# Side-chain replacements in a nanobody against a DUF4440 domain-containing protein

The target is a DUF4440 domain-containing protein from Bacteroidota.

Target sequence: MSSIILNEQKILDIENQLREAMQKSDVGILDQLLHDDLLFVLSDGEVITKEMDLETHRSGNLVLEEITSSIDSVKQIGENVVVTLSSKIKGKMLEQNFEGNFRYLRVWKMFDGQLKVIAGSCVAI

Starting nanobody, numbered sequentially along the chain: QVQLVESGGGLVQPGGSLRLSCAASGFTVYSSVVGWYRQAPGKQRELVARFFGLIPPDYADSVKGRFTISGDNAKNTVYLQMNSLKPEDTAVYYCNAIPEDSDEPGKIVEYWGQGTQVTVSS

Predicted complex (target, then binder):
Amino acid sequence: MSSIILNEQKILDIENQLREAMQKSDVGILDQLLHDDLLFVLSDGEVITKEMDLETHRSGNLVLEEITSSIDSVKQIGENVVVTLSSKIKGKMLEQNFEGNFRYLRVWKMFDGQLKVIAGSCVAI
Amino acid sequence: QVQLVESGGGLVQPGGSLRLSCAASGFTVYSSVVGWYRQAPGKQRELVARFFGLIPPDYADSVKGRFTISGDNAKNTVYLQMNSLKPEDTAVYYCNAIPEDSDEPGKIVEYWGQGTQVTVSS
Repeated sequence: MSSIILNEQKILDIENQLREAMQKSDVGILDQLLHDDLLFVLSDGEVITKEMDLETHRSGNLVLEEITSSIDSVKQIGENVVVTLSSKIKGKMLEQNFEGNFRYLRVWKMFDGQLKVIAGSCVAI
Repeated sequence: QVQLVESGGGLVQPGGSLRLSCAASGFTVYSSVVGWYRQAPGKQRELVARFFGLIPPDYADSVKGRFTISGDNAKNTVYLQMNSLKPEDTAVYYCNAIPEDSDEPGKIVEYWGQGTQVTVSS
């Protein structure tokens, strides 16, 4: 079905845009791609907000040097698209090196012709 | 004033468990880099686990699957849950923090706790 194929490619494209914005710490694009009421659950159970994420990028404290991602699944559920992906990430937080492999879940929803992340979580793998 | 106070160390048999706590004051743990390092007698201090706030935690290979680092923002505390302890885990465990500095970019300051002894002995 052409709409299913088109939706998958659009999701691949938007996930790539998010990845590039994170790697460049492009707060303007991140602000566009993240819903204001976004909640993200970290692997230790803490919940972070969009503003916490934007401030980390705005401060310059987080530098994402390498992000290699592979989409694991894409499922459209009503107006939402649920994505799971695997990422290898290398970077620095407050000049401390980190690297690892992570499984993410993100929920995208369409708002006035633009997809925004409304929820997510990640775990180390 | 930044302070780090470790607790929870002690003597335990192999296969046992301990939970270390690092109570932080003067900064917020979730916006900082907070971690656990350990130093056995005659050895260099080595990373055990690091809590990066917004980034998933990172672990030394020797403790993966056995140790879990976590934060509690309400108590401004970072924990290290240590399970399946082995004699080679015997060390002084130090809490370490690199707080997010105020408005001065490029100013990175590292703080250390006094350490808490963990001894795994049959």

All structures and changes in binding described here are computed, and none has been checked by experiment.

## Y30R and S32G

The first variant combines Y30R and S32G in CDR1, and predicted binding is greatly improved over the starting design. Y30 lies against target M52, whereas R30 rests on target L42 and E46 and forms salt bridges with D44 and E46. Binder position 32 only grazes target L94, as serine or as glycine.

CDR2 also adjusts: R50 and F52 gain contacts with target Q96, P56 reaches target S43, and L54 leaves target T56. Charge pairing is a plausible source of the gain, although the two replacements are not separated here. Both are carried forward, and this variant becomes the parent.

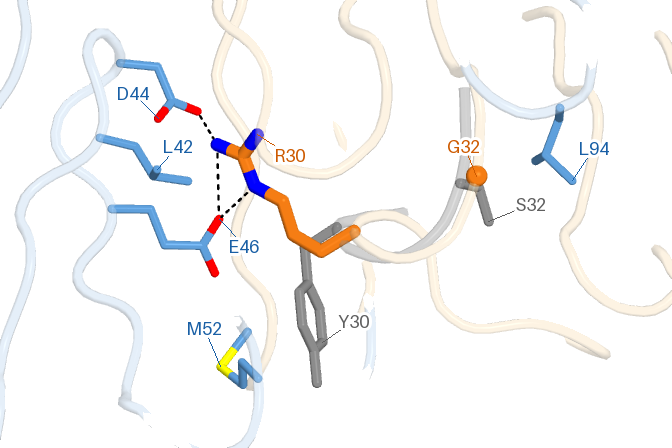
Y30R and S32G with target L42, D44, E46, M52 and L94, showing old side chains in gray, new ones in orange and target residues in blue. The close-ups each come from a single predicted structure, whose polar contacts are dashed; the description keeps to bonds found in a majority of the models.

## F52D

The CDR2 replacement F52D is strongly disfavored by the calculation. In the parent, the phenylalanine ring sits against target M93, Q96 and F98. The variant cannot be placed reliably on the target, so its contacts are unknown. A short, charged aspartate probably suits this largely nonpolar patch poorly, and F52 is kept.

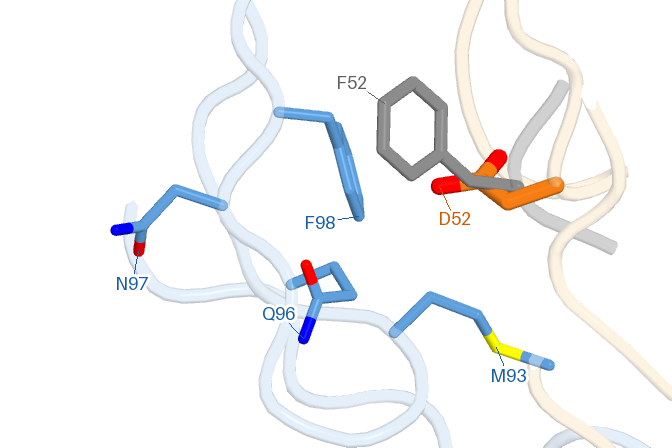
F52D laid onto the parent's pose, with target M93, Q96, N97 and F98.

## R30K

With R30K in CDR1, the modelled interaction gets much weaker. Lysine retains the salt bridge to target D44 and still touches E46, but it loses the bridge to E46 and the contact with L42. Among other shifts, binder S70 leaves target D44.

Positive charge alone thus appears insufficient. The broad guanidinium group of arginine can span neighboring carboxylates more readily than the amine of lysine, and the parent keeps R30.

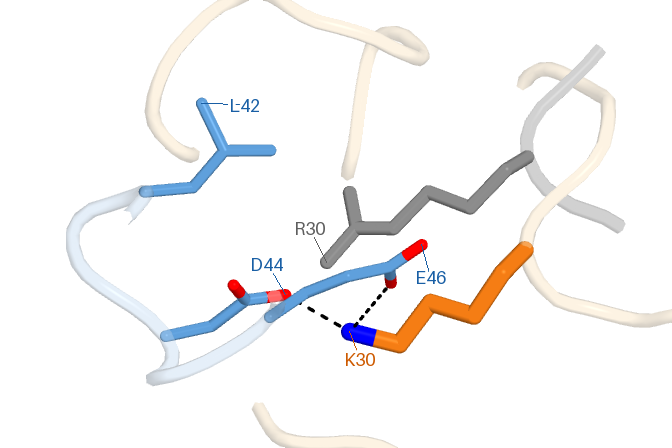
R30K beside target L42, D44 and E46.

## P57N

P57N, in CDR2, ranks lower than the parent and is dropped. Neither side chain makes much contact: proline brushes target S43, and asparagine brushes target D44. The losses occur elsewhere, as binder R30 gives up target L42 and its salt bridge to D44, while binder R50 trades its hydrogen bond to target Q96 for one to the N97 backbone. Proline restricts backbone rotation, so it may help set the shape of the loop.

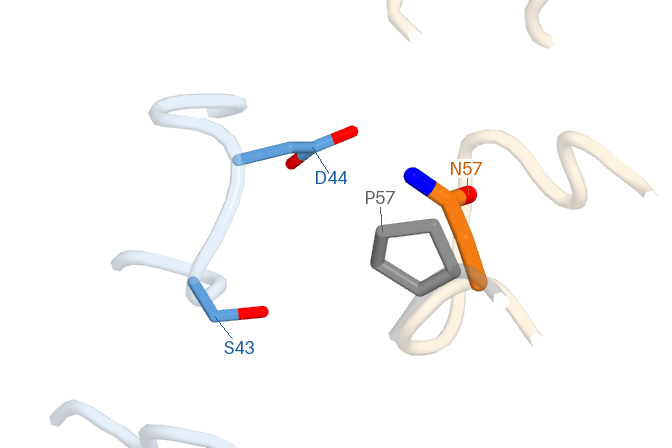
P57N with target S43 and D44.

## L54Q

Predicted binding is sharply reduced by L54Q in CDR2. Leucine lies against the hydrophobic target residues L42 and I48. Glutamine keeps the I48 contact and adds hydrogen bonds to target T56 and the M52 backbone, but it leaves L42, and binder R30 and N73 lose their bonds to target E46.

The new hydrogen bonds apparently do not compensate, perhaps because a polar group must shed water to form them. L54 stays.

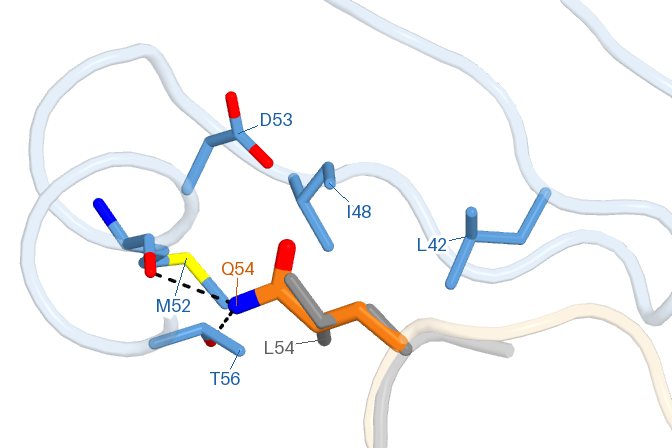
L54Q among target L42, I48, M52, D53 and T56.

## V33F

The variant carrying V33F in CDR1 ranks far lower and is discarded. Valine nestles against target M93, L94 and Q96, while the phenylalanine variant yields no dependable model of the complex. Since both side chains are hydrophobic, size or shape is the likely difficulty: the ring may not fit a space that valine already fills.

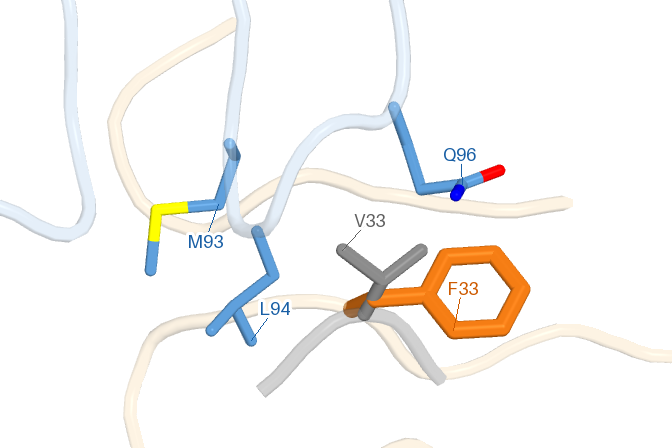
V33F superimposed on the parent's pose, with target M93, L94 and Q96.

## R50I and L54R

Together, the CDR2 replacements R50I and L54R are heavily disfavored by the calculation. In the parent, R50 hydrogen-bonds to target Q96, and L54 covers target L42 and I48. Isoleucine cannot make that bond, and arginine would bring a charge to a hydrophobic patch. The variant's placement is uncertain, and either change could be responsible. Neither is retained.

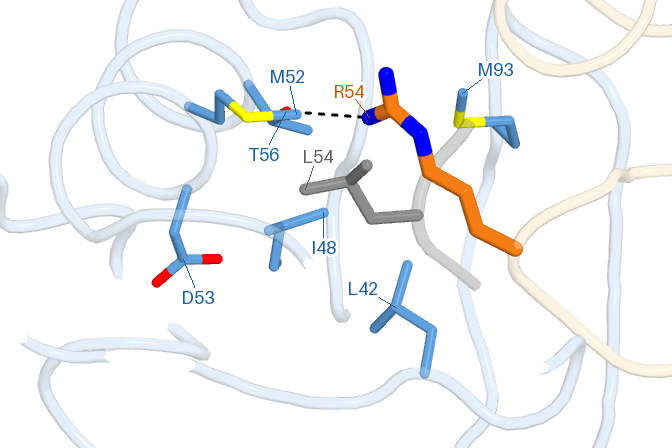
L54R with target L42, I48, M52, D53, T56 and M93.

## I108V

With I108V in CDR3, the modelled interaction gets stronger. Isoleucine presses against target L94 and E95, whereas valine, one carbon smaller, only skims L94, E95 and Q96. Binder framework residue N73 also loses some contact with target E46. These changes do not explain the gain, though a smaller side chain might let the loop settle more easily. This variant is the new parent.

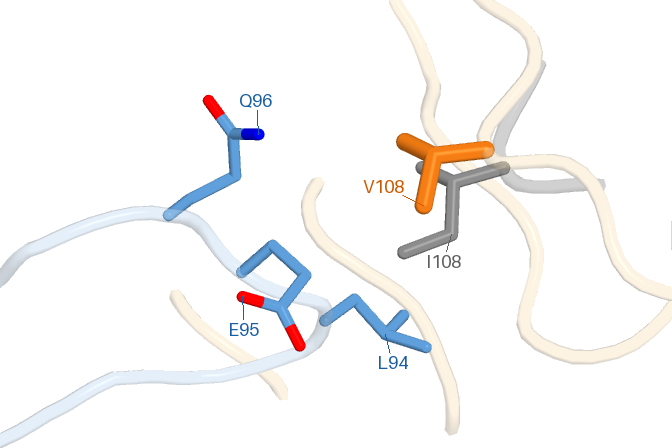
I108V next to target L94, E95 and Q96.

## R50L

R50L, in CDR2, greatly reduces predicted binding. Leucine has no polar group to replace the hydrogen bond from arginine to target Q96, and no trustworthy arrangement of the complex emerges. Because position 50 is changed alone here, the result suggests that its long, polar side chain matters in its own right. The parent keeps R50.

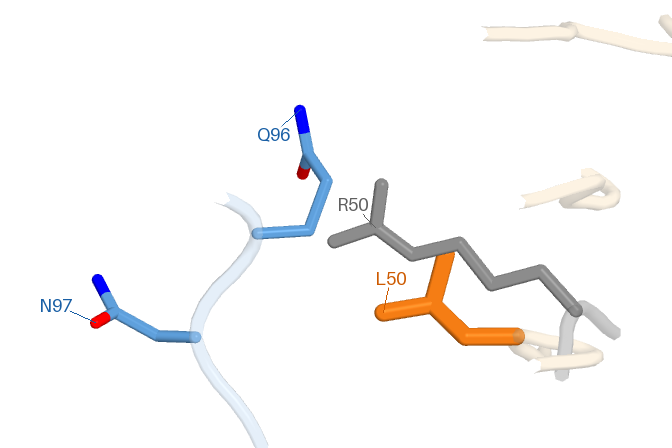
R50L with target Q96 and N97.

## S31G and I55V

Pairing S31G in CDR1 with I55V in CDR2 gives a variant that ranks far lower. The parent's S31 makes only glancing contact with target M93 and L94, while I55 is seated on target L62 and F98. The variant has no well-defined pose. Valine may fall short of those hydrophobic partners, or glycine may loosen CDR1, but the effects cannot be separated and both replacements are dropped.

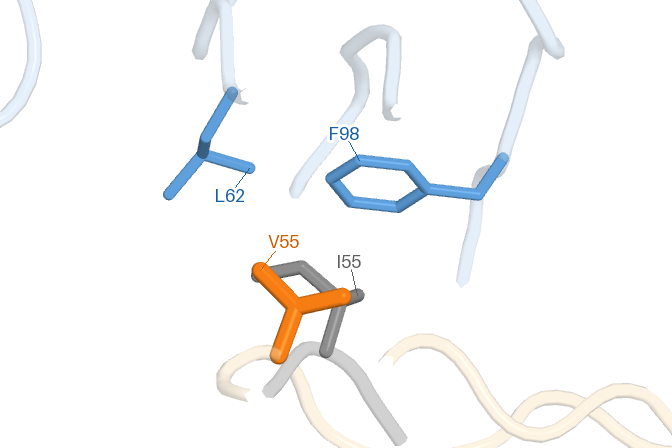
I55V with target L62 and F98.

## L54S

The calculation strongly disfavors L54S in CDR2. In the current parent, leucine spans target L42, I48 and M52. Serine reaches only L42, and binder R30 loses its salt bridge to target E46, as it does with glutamine at position 54. Both results point to a need for nonpolar bulk here, and the parent is unchanged.

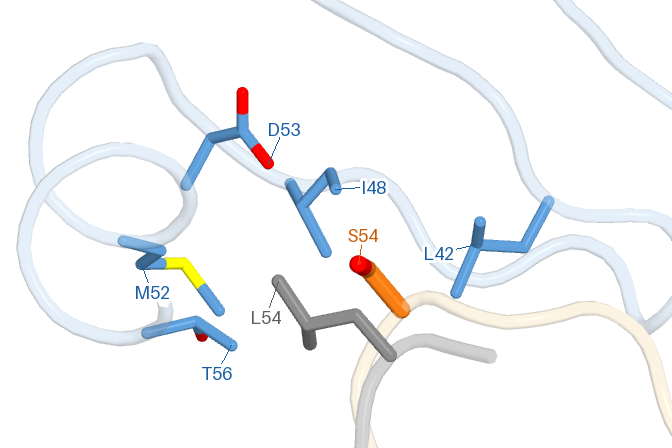
L54S among target L42, I48, M52, D53 and T56.

## F52M

F52M in CDR2 makes the modelled interaction much weaker. Phenylalanine engages target M93, Q96 and F98, of which methionine keeps only F98. Nearby, binder L54 loses target L42 and M52, and binder P56 loses target S43. Taken with F52D, this suggests that the site needs the broad, rigid face of a ring as well as hydrophobicity. F52 is retained.

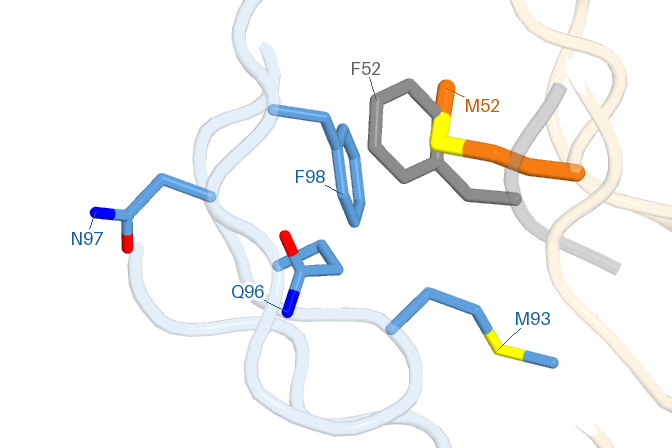
F52M with target M93, Q96, N97 and F98.

## L54R and I55Y

When L54R and I55Y are combined in CDR2, predicted binding is greatly reduced. Arginine preserves leucine's contacts with target L42, I48 and M52 and adds a hydrogen bond to T56. Tyrosine preserves isoleucine's contacts with target L62 and F98 and also reaches L64.

The binder framework, however, loses ground: S70 leaves target D44, and the backbone hydrogen bonds from G71 to target D44 and from N73 to target E46 disappear. The larger side chains may hold the framework away from the target. Neither is carried forward.

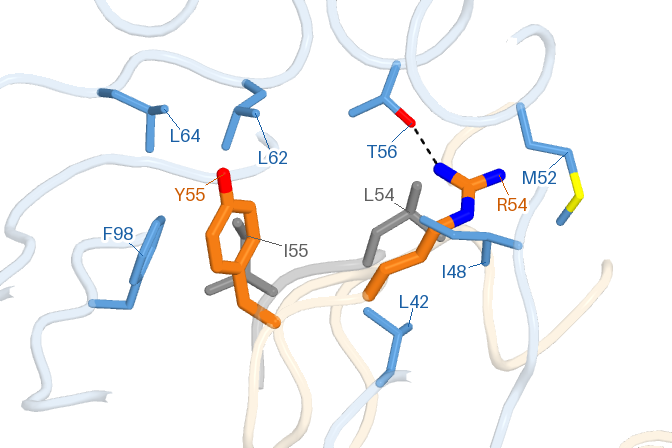
L54R and I55Y with target L42, I48, M52, T56, L62, L64 and F98.

## P99I

P99I, in CDR3, ranks higher than the parent. Proline and isoleucine alike make only marginal contact with target L94, and the neighboring binder residue I98 ceases to rest on L94. The contacts therefore leave the gain unexplained, although removing proline could relax the loop backbone. The variant becomes the parent.

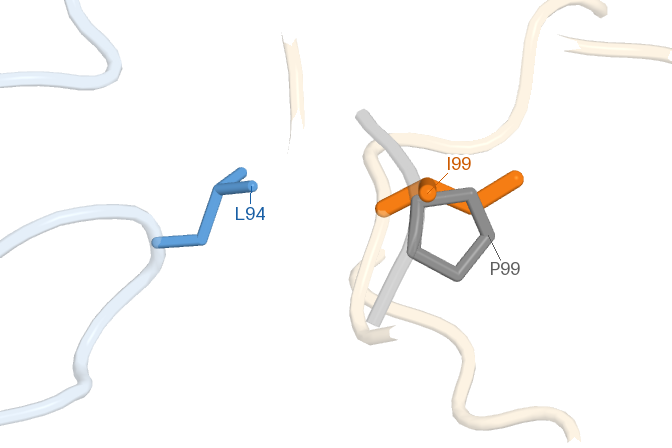
P99I near target L94.

## S31A

Predicted binding is essentially unchanged by S31A in CDR1. Alanine, like serine, lies at the fringe of target M93 and L94, and no contacts change elsewhere. The hydroxyl group seems to contribute little. With no advantage to the replacement, the parent keeps S31.

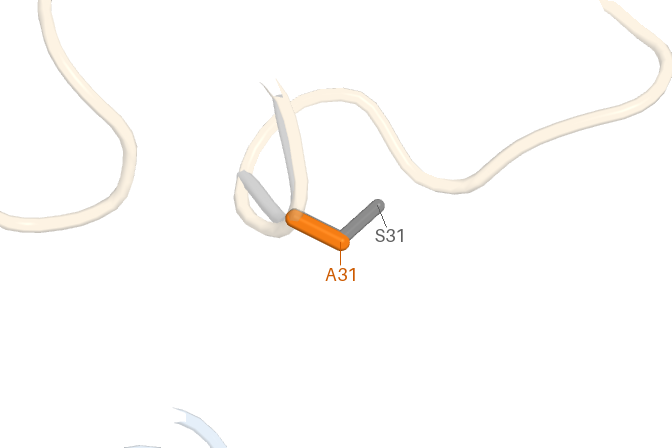
S31A, with no target residue close enough to be drawn.

## P57I

The CDR2 replacement P57I is strongly disfavored by the calculation. Although P57 only brushes target S43, the isoleucine variant cannot be positioned with confidence. Both a polar and a hydrophobic substitute fare worse here, which supports the inference that proline serves the loop's conformation. P57 remains.

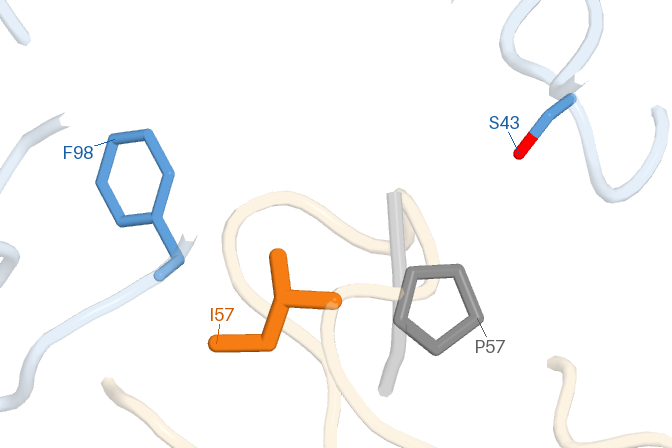
P57I laid onto the parent's pose, with target S43 and F98.

## D103Y

With D103Y in CDR3, the variant ranks about level with the parent. Neither aspartate nor tyrosine makes a lasting contact with the target, which probably explains why so large a change in size and charge has little effect. The replacement is not adopted.

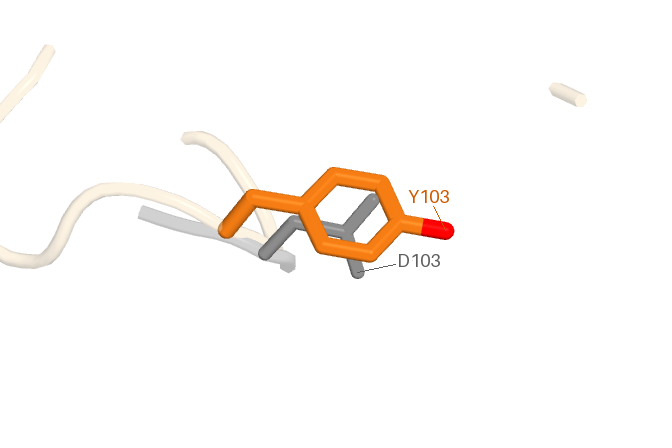
D103Y, with no target residue near enough to show.

## P56F

The modelled interaction gets weaker with P56F in CDR2. Proline contacts target S43 and F102, whereas phenylalanine extends across target L62, L64, I89, F98 and F102. Binder R50, F51 and I55 also gain contacts, but R30 loses its salt bridge to target D44, and L54 leaves target L42 and I48. Accommodating the ring seems to cost more at these established sites than it returns, and P56 is kept.

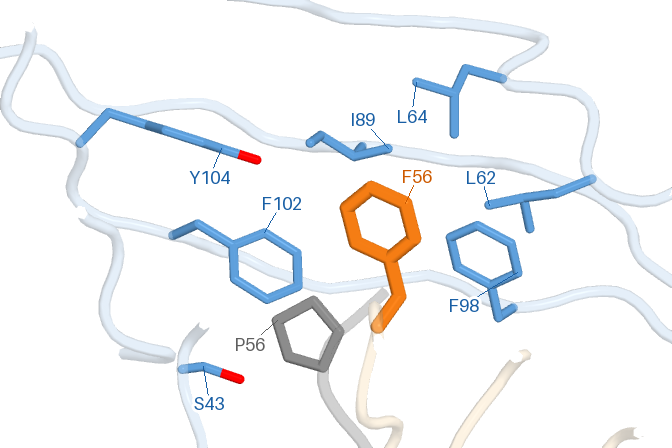
P56F among target S43, L62, L64, I89, F98, F102 and Y104.

## Y30R, S32G, P99I and I108V together

The best design overall carries Y30R, S32G, P99I and I108V. It ranks far higher than the starting nanobody, and its interface is predicted with confidence.

Final sequence: QVQLVESGGGLVQPGGSLRLSCAASGFTVRSGVVGWYRQAPGKQRELVARFFGLIPPDYADSVKGRFTISGDNAKNTVYLQMNSLKPEDTAVYYCNAIIEDSDEPGKVVEYWGQGTQVTVSS

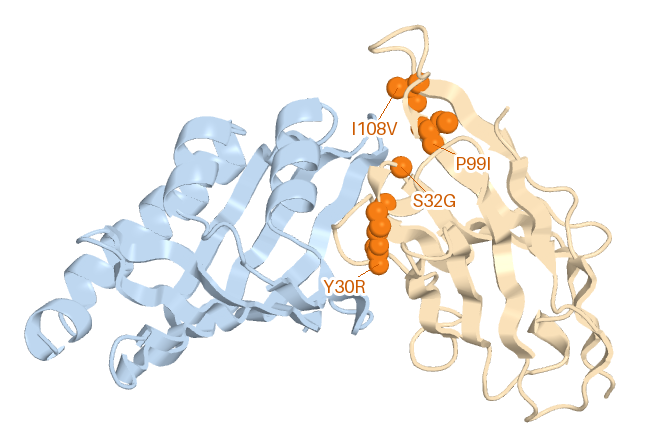
The whole final complex, with the target in pale blue, the binder in pale orange and side chains that differ from the start as orange spheres.

The predictions favor a binder that joins closely fitted hydrophobic contacts to a few polar anchors. Target D44 and E46 are best served by arginine at binder position 30, introduced alongside G32, and by backbone hydrogen bonds from framework G71 and N73. Binder R50 supplies a long hydrogen-bond donor for target Q96. E100 bonds to target N61, though no variant tests it.

For the hydrophobic contacts, the calculation prefers a compact valine at position 33 against target M93 and L94, an aromatic ring at 52 against target M93 and F98, and leucine at 54 against target L42, I48 and M52. I55 covers target L62 and F98 but is never varied alone. Proline is preferred at 56 and 57, possibly for loop shape. In CDR3, I99 and V108 are favored for reasons the contacts do not reveal, while S31A and D103Y are neutral.

The predictions argue against lysine at 30, added bulk at 33, an aliphatic side chain at 50, loss of the ring at 52 and polar residues at 54. They also disfavor larger CDR2 side chains that gain local contacts at the expense of the bonds to target D44 and E46.